# Tuning a minibinder against a Holliday junction resolvase

Our target is a Holliday junction resolvase from Planctomycetota, or possibly one domain of it: MNAGGRGMICTNHYECALEAYLKDRGIPYLAVCEKRRARTGIPYDPPFKSPDFLLSPPENEAWIAEVKGRRFSSRNGYWKHWTTWDDLIGLRRWESLFGSRFKGLLVFAYEICGSCSPLPEEQLYTYRRRRYGFVAMELERYIPEIHLISIRWNTYAMPTGRFRQLAKPFEEFLFRRKNGGH

We start from this 65-residue minibinder: MSKIEKLNEIAQDLFFELVSLEIMEKKKKDDDDDDDDVEEIKKMKEKLISKIYFLLRLLNIIKKR

Folding the sequences together gives this model.
Amino acid sequence: MNAGGRGMICTNHYECALEAYLKDRGIPYLAVCEKRRARTGIPYDPPFKSPDFLLSPPENEAWIAEVKGRRFSSRNGYWKHWTTWDDLIGLRRWESLFGSRFKGLLVFAYEICGSCSPLPEEQLYTYRRRRYGFVAMELERYIPEIHLISIRWNTYAMPTGRFRQLAKPFEEFLFRRKNGGH
Amino acid sequence: MSKIEKLNEIAQDLFFELVSLEIMEKKKKDDDDDDDDVEEIKKMKEKLISKIYFLLRLLNIIKKR
């Protein structure tokens, strides 16, 4: 598969949209290619699940990013942000491995399906006829707030109001506020 | 292939080398194997992490030019 031709709209359009966004904004990144894992003979193992992206924005931290795609159609402000234990442990492991060089980041890619949106219109991103709001939170801020919400699915979340308070537009993790002129 | 794309491919290869070392280290720990082998794997991992970090930061410098 071509590096730029993932064309997998029907498989994971959220990751494709985020990659397009990163290209448009000139953010250096590595989109970890799971196809390459299959060809290397590396066995699949949930504790060794690859992150979706490594990000290296020029004026911010370097991030190990896991993308969670969610449809956003809520009239009542319900921002789905549940995350599985496997995803959390995997991201934490990668964070530990990379040490202080990289920090873990959860990126919630909301596909706007109705009239409500988690972000102002100017912060939405259009890709292949879909509109997205990208919202993110550092793993280190996410973990202390969550609790188990489903034993069957081993999923975790925090109260929705708390999530809305702590989550920030993804762009805040890519660009630093203006310097004082050093 | 552009210079940026070539650097990205190198970073991809290094990343999956790192994954292989993680798996190898886990196997040697589980098999109660030689501690020297595990320590050597850790040193190899640190070198790969540094290379990945450097390559991604190099992309920032190249883009500025």

Let's look at the site. The binder's first helix lays Phe15, Phe16 and Val19 across a hydrophobic patch that includes target Val32, Ile42 and Trp94, while its Glu9 and Asp13 form salt bridges with target Arg36. The second helix runs past target Leu97, Arg101 and Phe102 toward Tyr29 and Pro28.

Every structure and outcome here is computed, and none is measured in a lab. We compare each variant with the reference, our best design so far.

## 1. V19S and L56G

In our computational screen, V19S with L56G is predicted to weaken binding. In the reference, binder Val19 rests against target Ile42 and Trp94, and binder Leu56 sits among target Tyr29, Leu54, Ser56 and Phe102. The variant cannot be placed reliably. Both changes remove hydrophobic surface, a plausible cause, but we cannot divide the blame. We keep the starting design.

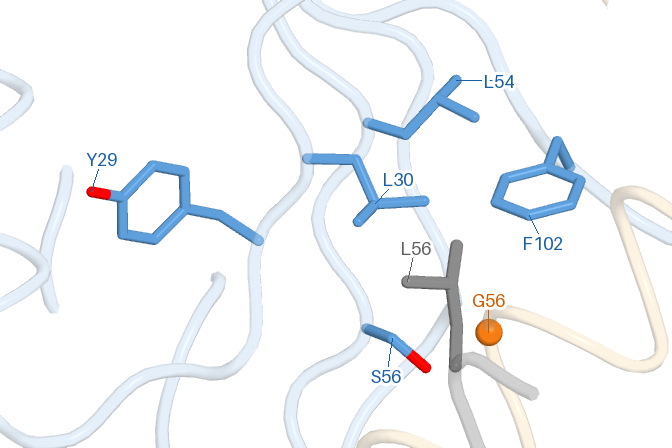
L56G near target Tyr29, Leu54 and Phe102, with the old side chain gray, the new one orange and target residues blue. The close-ups each come from a single predicted structure, whose polar contacts are dashed; the text follows the consensus of the predictions, so the two can differ.

## 2. E9K and K63R

Under E9K and K63R, predicted binding is essentially unaffected. Binder Lys9 gives up the salt bridge and puts positive charge near target Arg36 and Arg39. Binder Arg63, like the lysine, only grazes the target loop around Pro28. That salt bridge seems dispensable, but we adopt neither change.

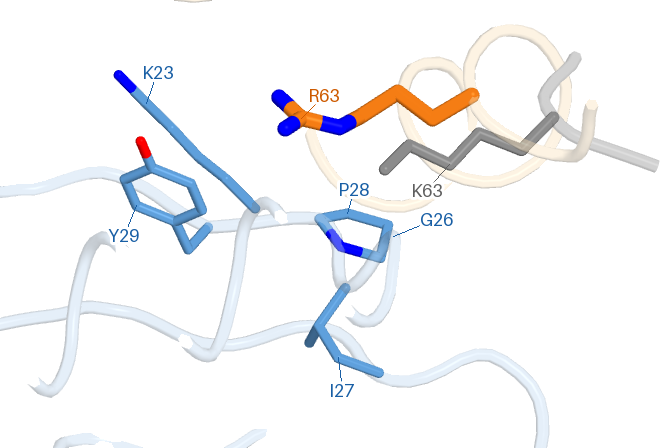
K63R beside target Gly26, Ile27, Pro28 and Tyr29.

## 3. E9A and I23V

The binder with E9A and I23V is expected to match the reference. Its Ala9 cannot pair with target Arg36, and its shorter Val23 loses touch with target Phe48. Apparently neither contact carries much weight. The reference stays.

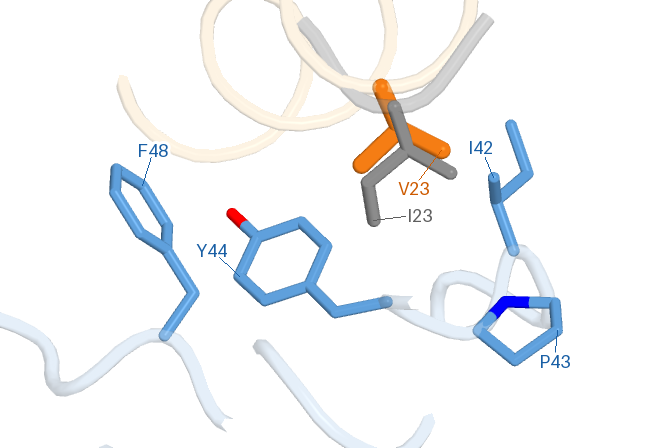
I23V with target Ile42, Pro43, Tyr44 and Phe48.

## 4. F15H and F16Y

In the presence of F15H and F16Y, modelled binding appears diminished. Binder Phe15 normally meets target Val32, Pro51 and Trp94, while binder Phe16 lies against target Val32, Cys33, Arg36, Arg37 and Ile42. The variant has no trustworthy bound structure. Both new rings carry polar groups that may be costly to bury, though either change could be responsible. We drop both.

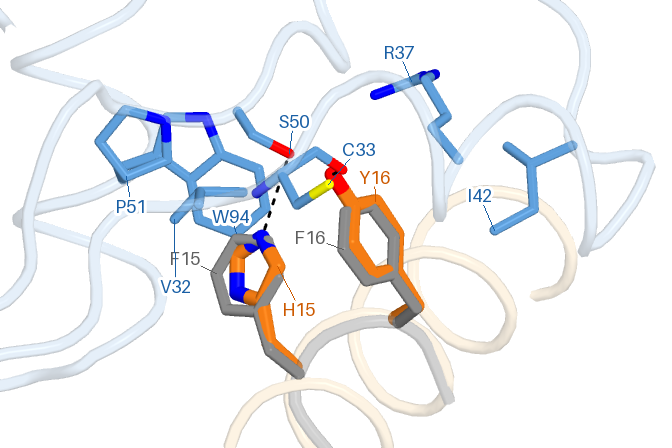
F15H and F16Y among target Val32, Cys33, Arg37, Pro51 and Trp94.

## 5. I23L and L56Q

Our screen predicts that I23L with L56Q weakens binding, and the binder's placement becomes uncertain. Binder position 23, next to target Phe48, has already tolerated a conservative swap. Suspicion therefore falls on binder Gln56, which would bring an amide between target Tyr29, Leu54 and Phe102. That is an inference, and neither change goes forward.

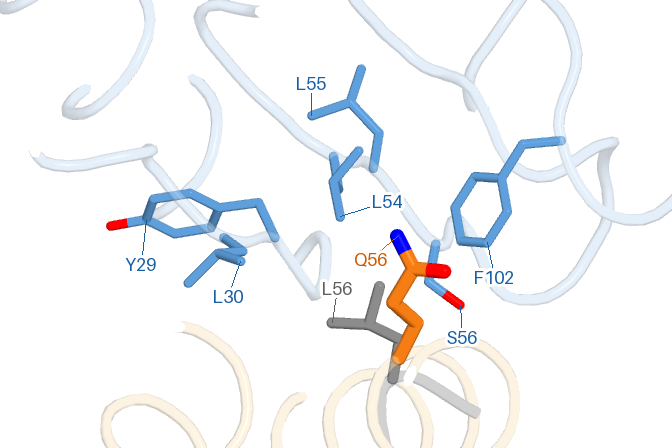
L56Q, laid onto the earlier design's pose, near target Tyr29, Leu54 and Phe102.

## 6. F15W

Under F15W, computed binding is about the same. Binder Trp15 keeps target Val32, Pro51 and Trp94 as neighbours and trades target Ser50 for Leu54 and Phe98. Nearby contacts shift too: binder Phe16, for example, exchanges target Val32 for Tyr44. There seems to be room for a larger ring without a net reward, so we keep phenylalanine.

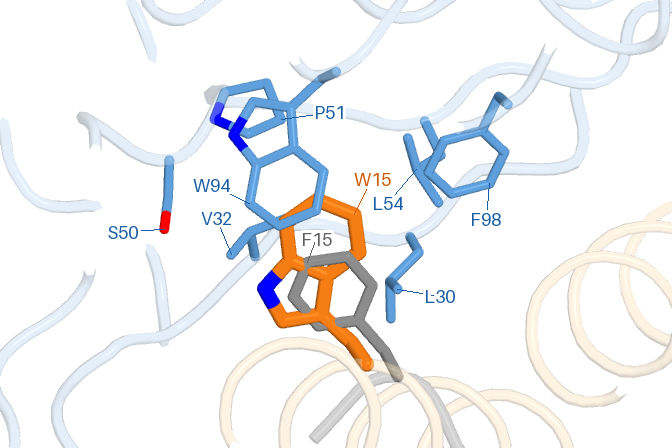
F15W among target Val32, Pro51, Leu54, Trp94 and Phe98.

## 7. Q12D and L56F

The binder with Q12D and L56F is predicted to underperform the reference. With no dependable pose, we reason from the old contacts. Binder Gln12 hydrogen-bonds to the backbone of target Ala31 and Cys33; aspartate is shorter, and its charged side chain cannot donate a hydrogen bond. Binder Phe56, meanwhile, would need more room beside target Tyr29. This pair cannot separate those effects, and we set it aside.

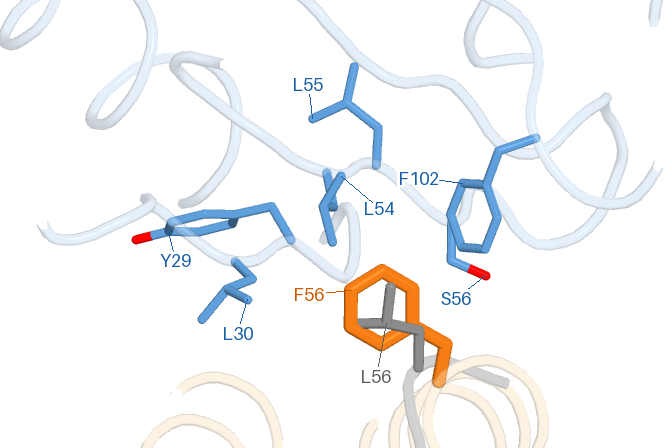
L56F near target Tyr29, Leu30, Leu54 and Phe102.

## 8. I52V and K63Q

With I52V and K63Q present, binding appears diminished in the prediction, and no convincing pose emerges. Yet in the reference, binder Ile52 only brushes target Leu54, and binder Lys63 hardly reaches target Gly26, Ile27 and Pro28. The contacts don't explain this result. The reference stands.

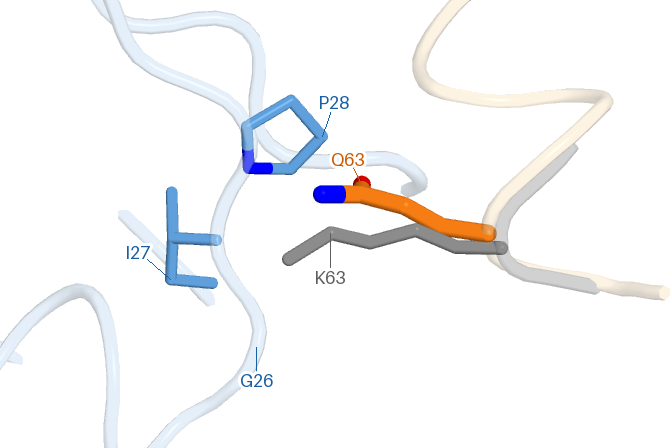
K63Q, laid onto the earlier design's pose, beside target Gly26, Ile27 and Pro28.

## 9. A11I and K63I

In our screen, A11I with K63I is predicted to strengthen binding. Binder Ile11 meets target Leu30, as alanine does, but offers more nonpolar surface. Binder Ile63 settles against target Gly26 and Pro28, which the lysine only skims. Either change could help through hydrophobic packing, even as binder Glu22 and Ile23 let go of target Phe48. We carry both into a new reference.

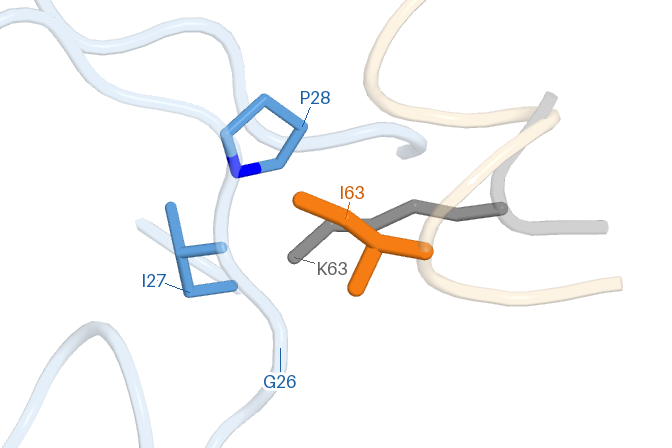
K63I beside target Gly26, Ile27 and Pro28.

## 10. F16W and N60Y

Under F16W and N60Y, predicted binding is far better. Binder Trp16 retains target Val32, Cys33, Arg36 and Arg37 and extends to Glu34, Thr40 and Ser50. It also hydrogen-bonds to the backbone of target Cys33, something an indole NH can do and a phenyl ring cannot.

Binder Tyr60 stays against target Pro28 and Pro58 but lacks the asparagine's hydrogen bond to the backbone of target Ser56, and binder Leu56 slips off target Leu54. The contacts point toward the tryptophan, although no variant isolates it. Both changes join the reference.

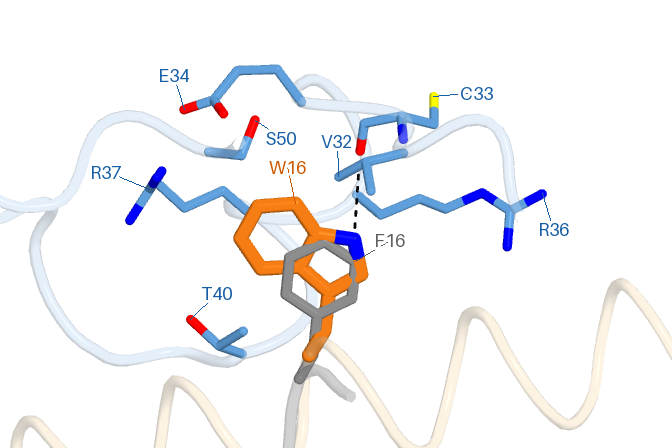
F16W among target Val32, Cys33, Glu34, Arg36, Arg37, Thr40 and Ser50.

## 11. E9L and E22I

The binder with E9L and E22I roughly matches the reference in predicted binding. Its Ile22 reaches target Pro47, Phe48 and Trp94, beyond the glutamate's contact with Leu97. However, binder Leu9 forfeits the salt bridge, and binder Trp16 loses target Arg36 and Thr40. Gains and losses may cancel, and we keep neither change.

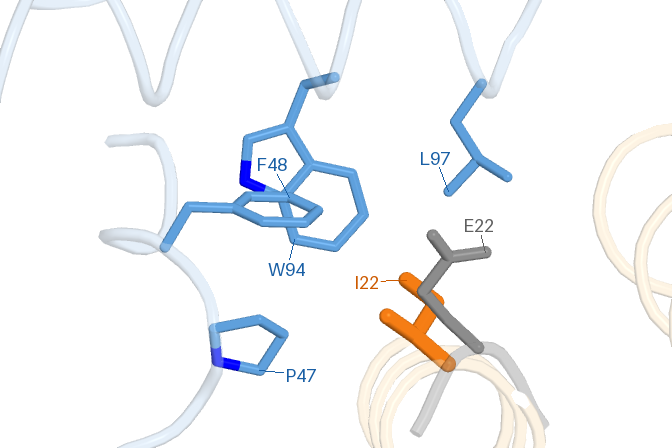
E22I with target Pro47, Phe48, Trp94 and Leu97.

## 12. S20Q

In the presence of S20Q, modelled binding appears unaffected. Binder Ser20 sits against target Ile42, whereas glutamine only grazes that residue and Thr40. Binder Trp16 again loses target Thr40, which suggests that this contact matters little. We stay with serine.

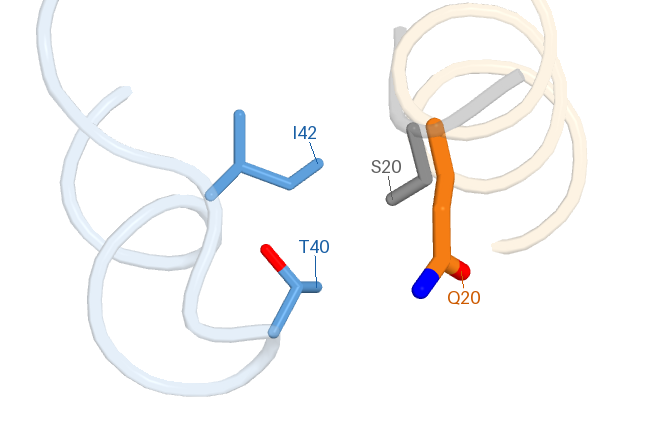
S20Q near target Thr40 and Ile42.

## 13. I10K and L56F

Our screen predicts that I10K with L56F strengthens binding. Binder Phe56 keeps the leucine's partners, target Tyr29, Ser56 and Phe102, and adds Pro28, Leu30 and Leu54, plausibly filling this hydrophobic patch better. Binder position 10 makes no lasting target contact before or after, though lysine could help indirectly. We adopt both.

Remember that L56F fares worse alongside Q12D. That now casts suspicion on the aspartate, although the surrounding design also differs.

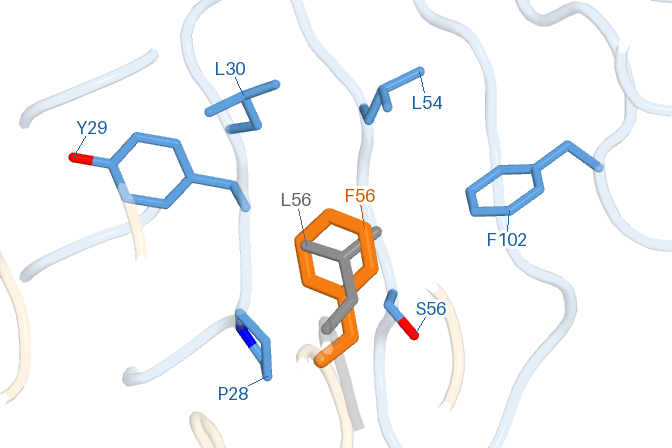
L56F among target Pro28, Tyr29, Leu30, Leu54, Ser56 and Phe102.

## 14. R57V

Under R57V, expected binding is about unchanged. Binder Arg57 leans on target Pro58, while valine finds no consistent partner. That contact appears to contribute little, and the reference keeps its arginine.

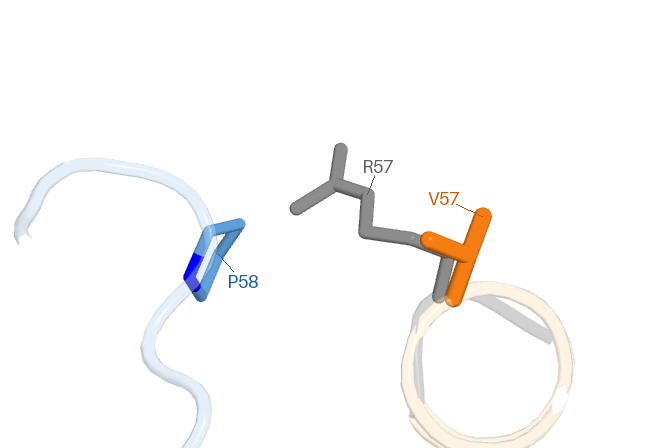
R57V near target Pro58.

## 15. Y53Q

The binder with Y53Q is predicted to outbind the reference. Its Gln53 preserves the tyrosine's contact with target Phe102 and also meets target Arg101, which now forms a salt bridge with binder Glu46. Farther away, binder Phe15 gains target Leu30 and binder Glu22 regains target Phe48, while binder Arg57 leaves target Pro58. This single change earns the credit, perhaps because a slimmer, flexible side chain lets the target's arginine settle against the helix. We keep it.

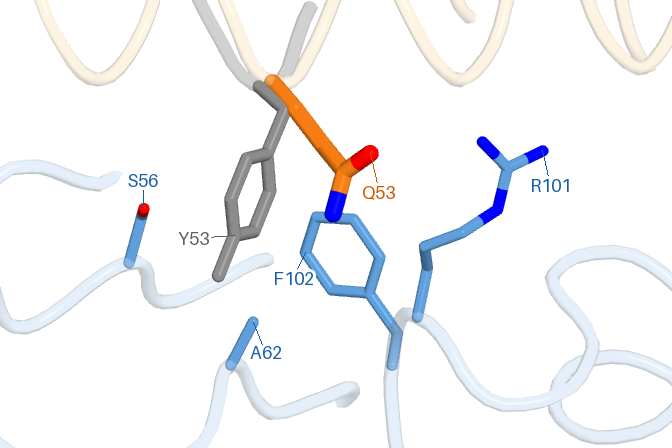
Y53Q with target Ser56, Ala62, Arg101 and Phe102.

## The final design and what this target wants

Our best design carries I10K, A11I, F16W, Y53Q, L56F, N60Y and K63I: MSKIEKLNEKIQDLFWELVSLEIMEKKKKDDDDDDDDVEEIKKMKEKLISKIQFLFRLLYIIIKR

It is predicted to bind far better than the start, with a confidently modelled interface.

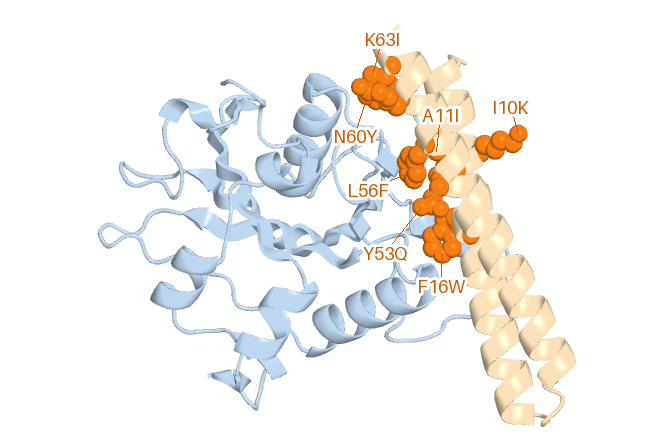
The final complex, with the target pale blue, the binder pale orange and side chains that differ from the start as orange spheres.

So what do the predictions favor? On the binder's first helix, they favor large aromatics: phenylalanine or tryptophan at 15 against target Trp94, and tryptophan at 16, hydrogen-bonded to the backbone of target Cys33. They also favor keeping binder Gln12 for its backbone hydrogen bonds, with aliphatic side chains at 11 and 19.

On the second helix, they favor phenylalanine at 56, tyrosine at 60 and isoleucine at 63, together covering the surface around target Pro28. Beside target Arg101, glutamine beats tyrosine at binder position 53. That is the only gain traced to a single change; the others arrive in pairs.

Binder positions 9, 20, 22, 23 and 57 look more forgiving. With the same caution about paired changes, the predictions favor avoiding aspartate at 12, histidine at 15 with tyrosine at 16, and tiny or polar side chains at 19 and 56, where the target presents mostly hydrophobic surface.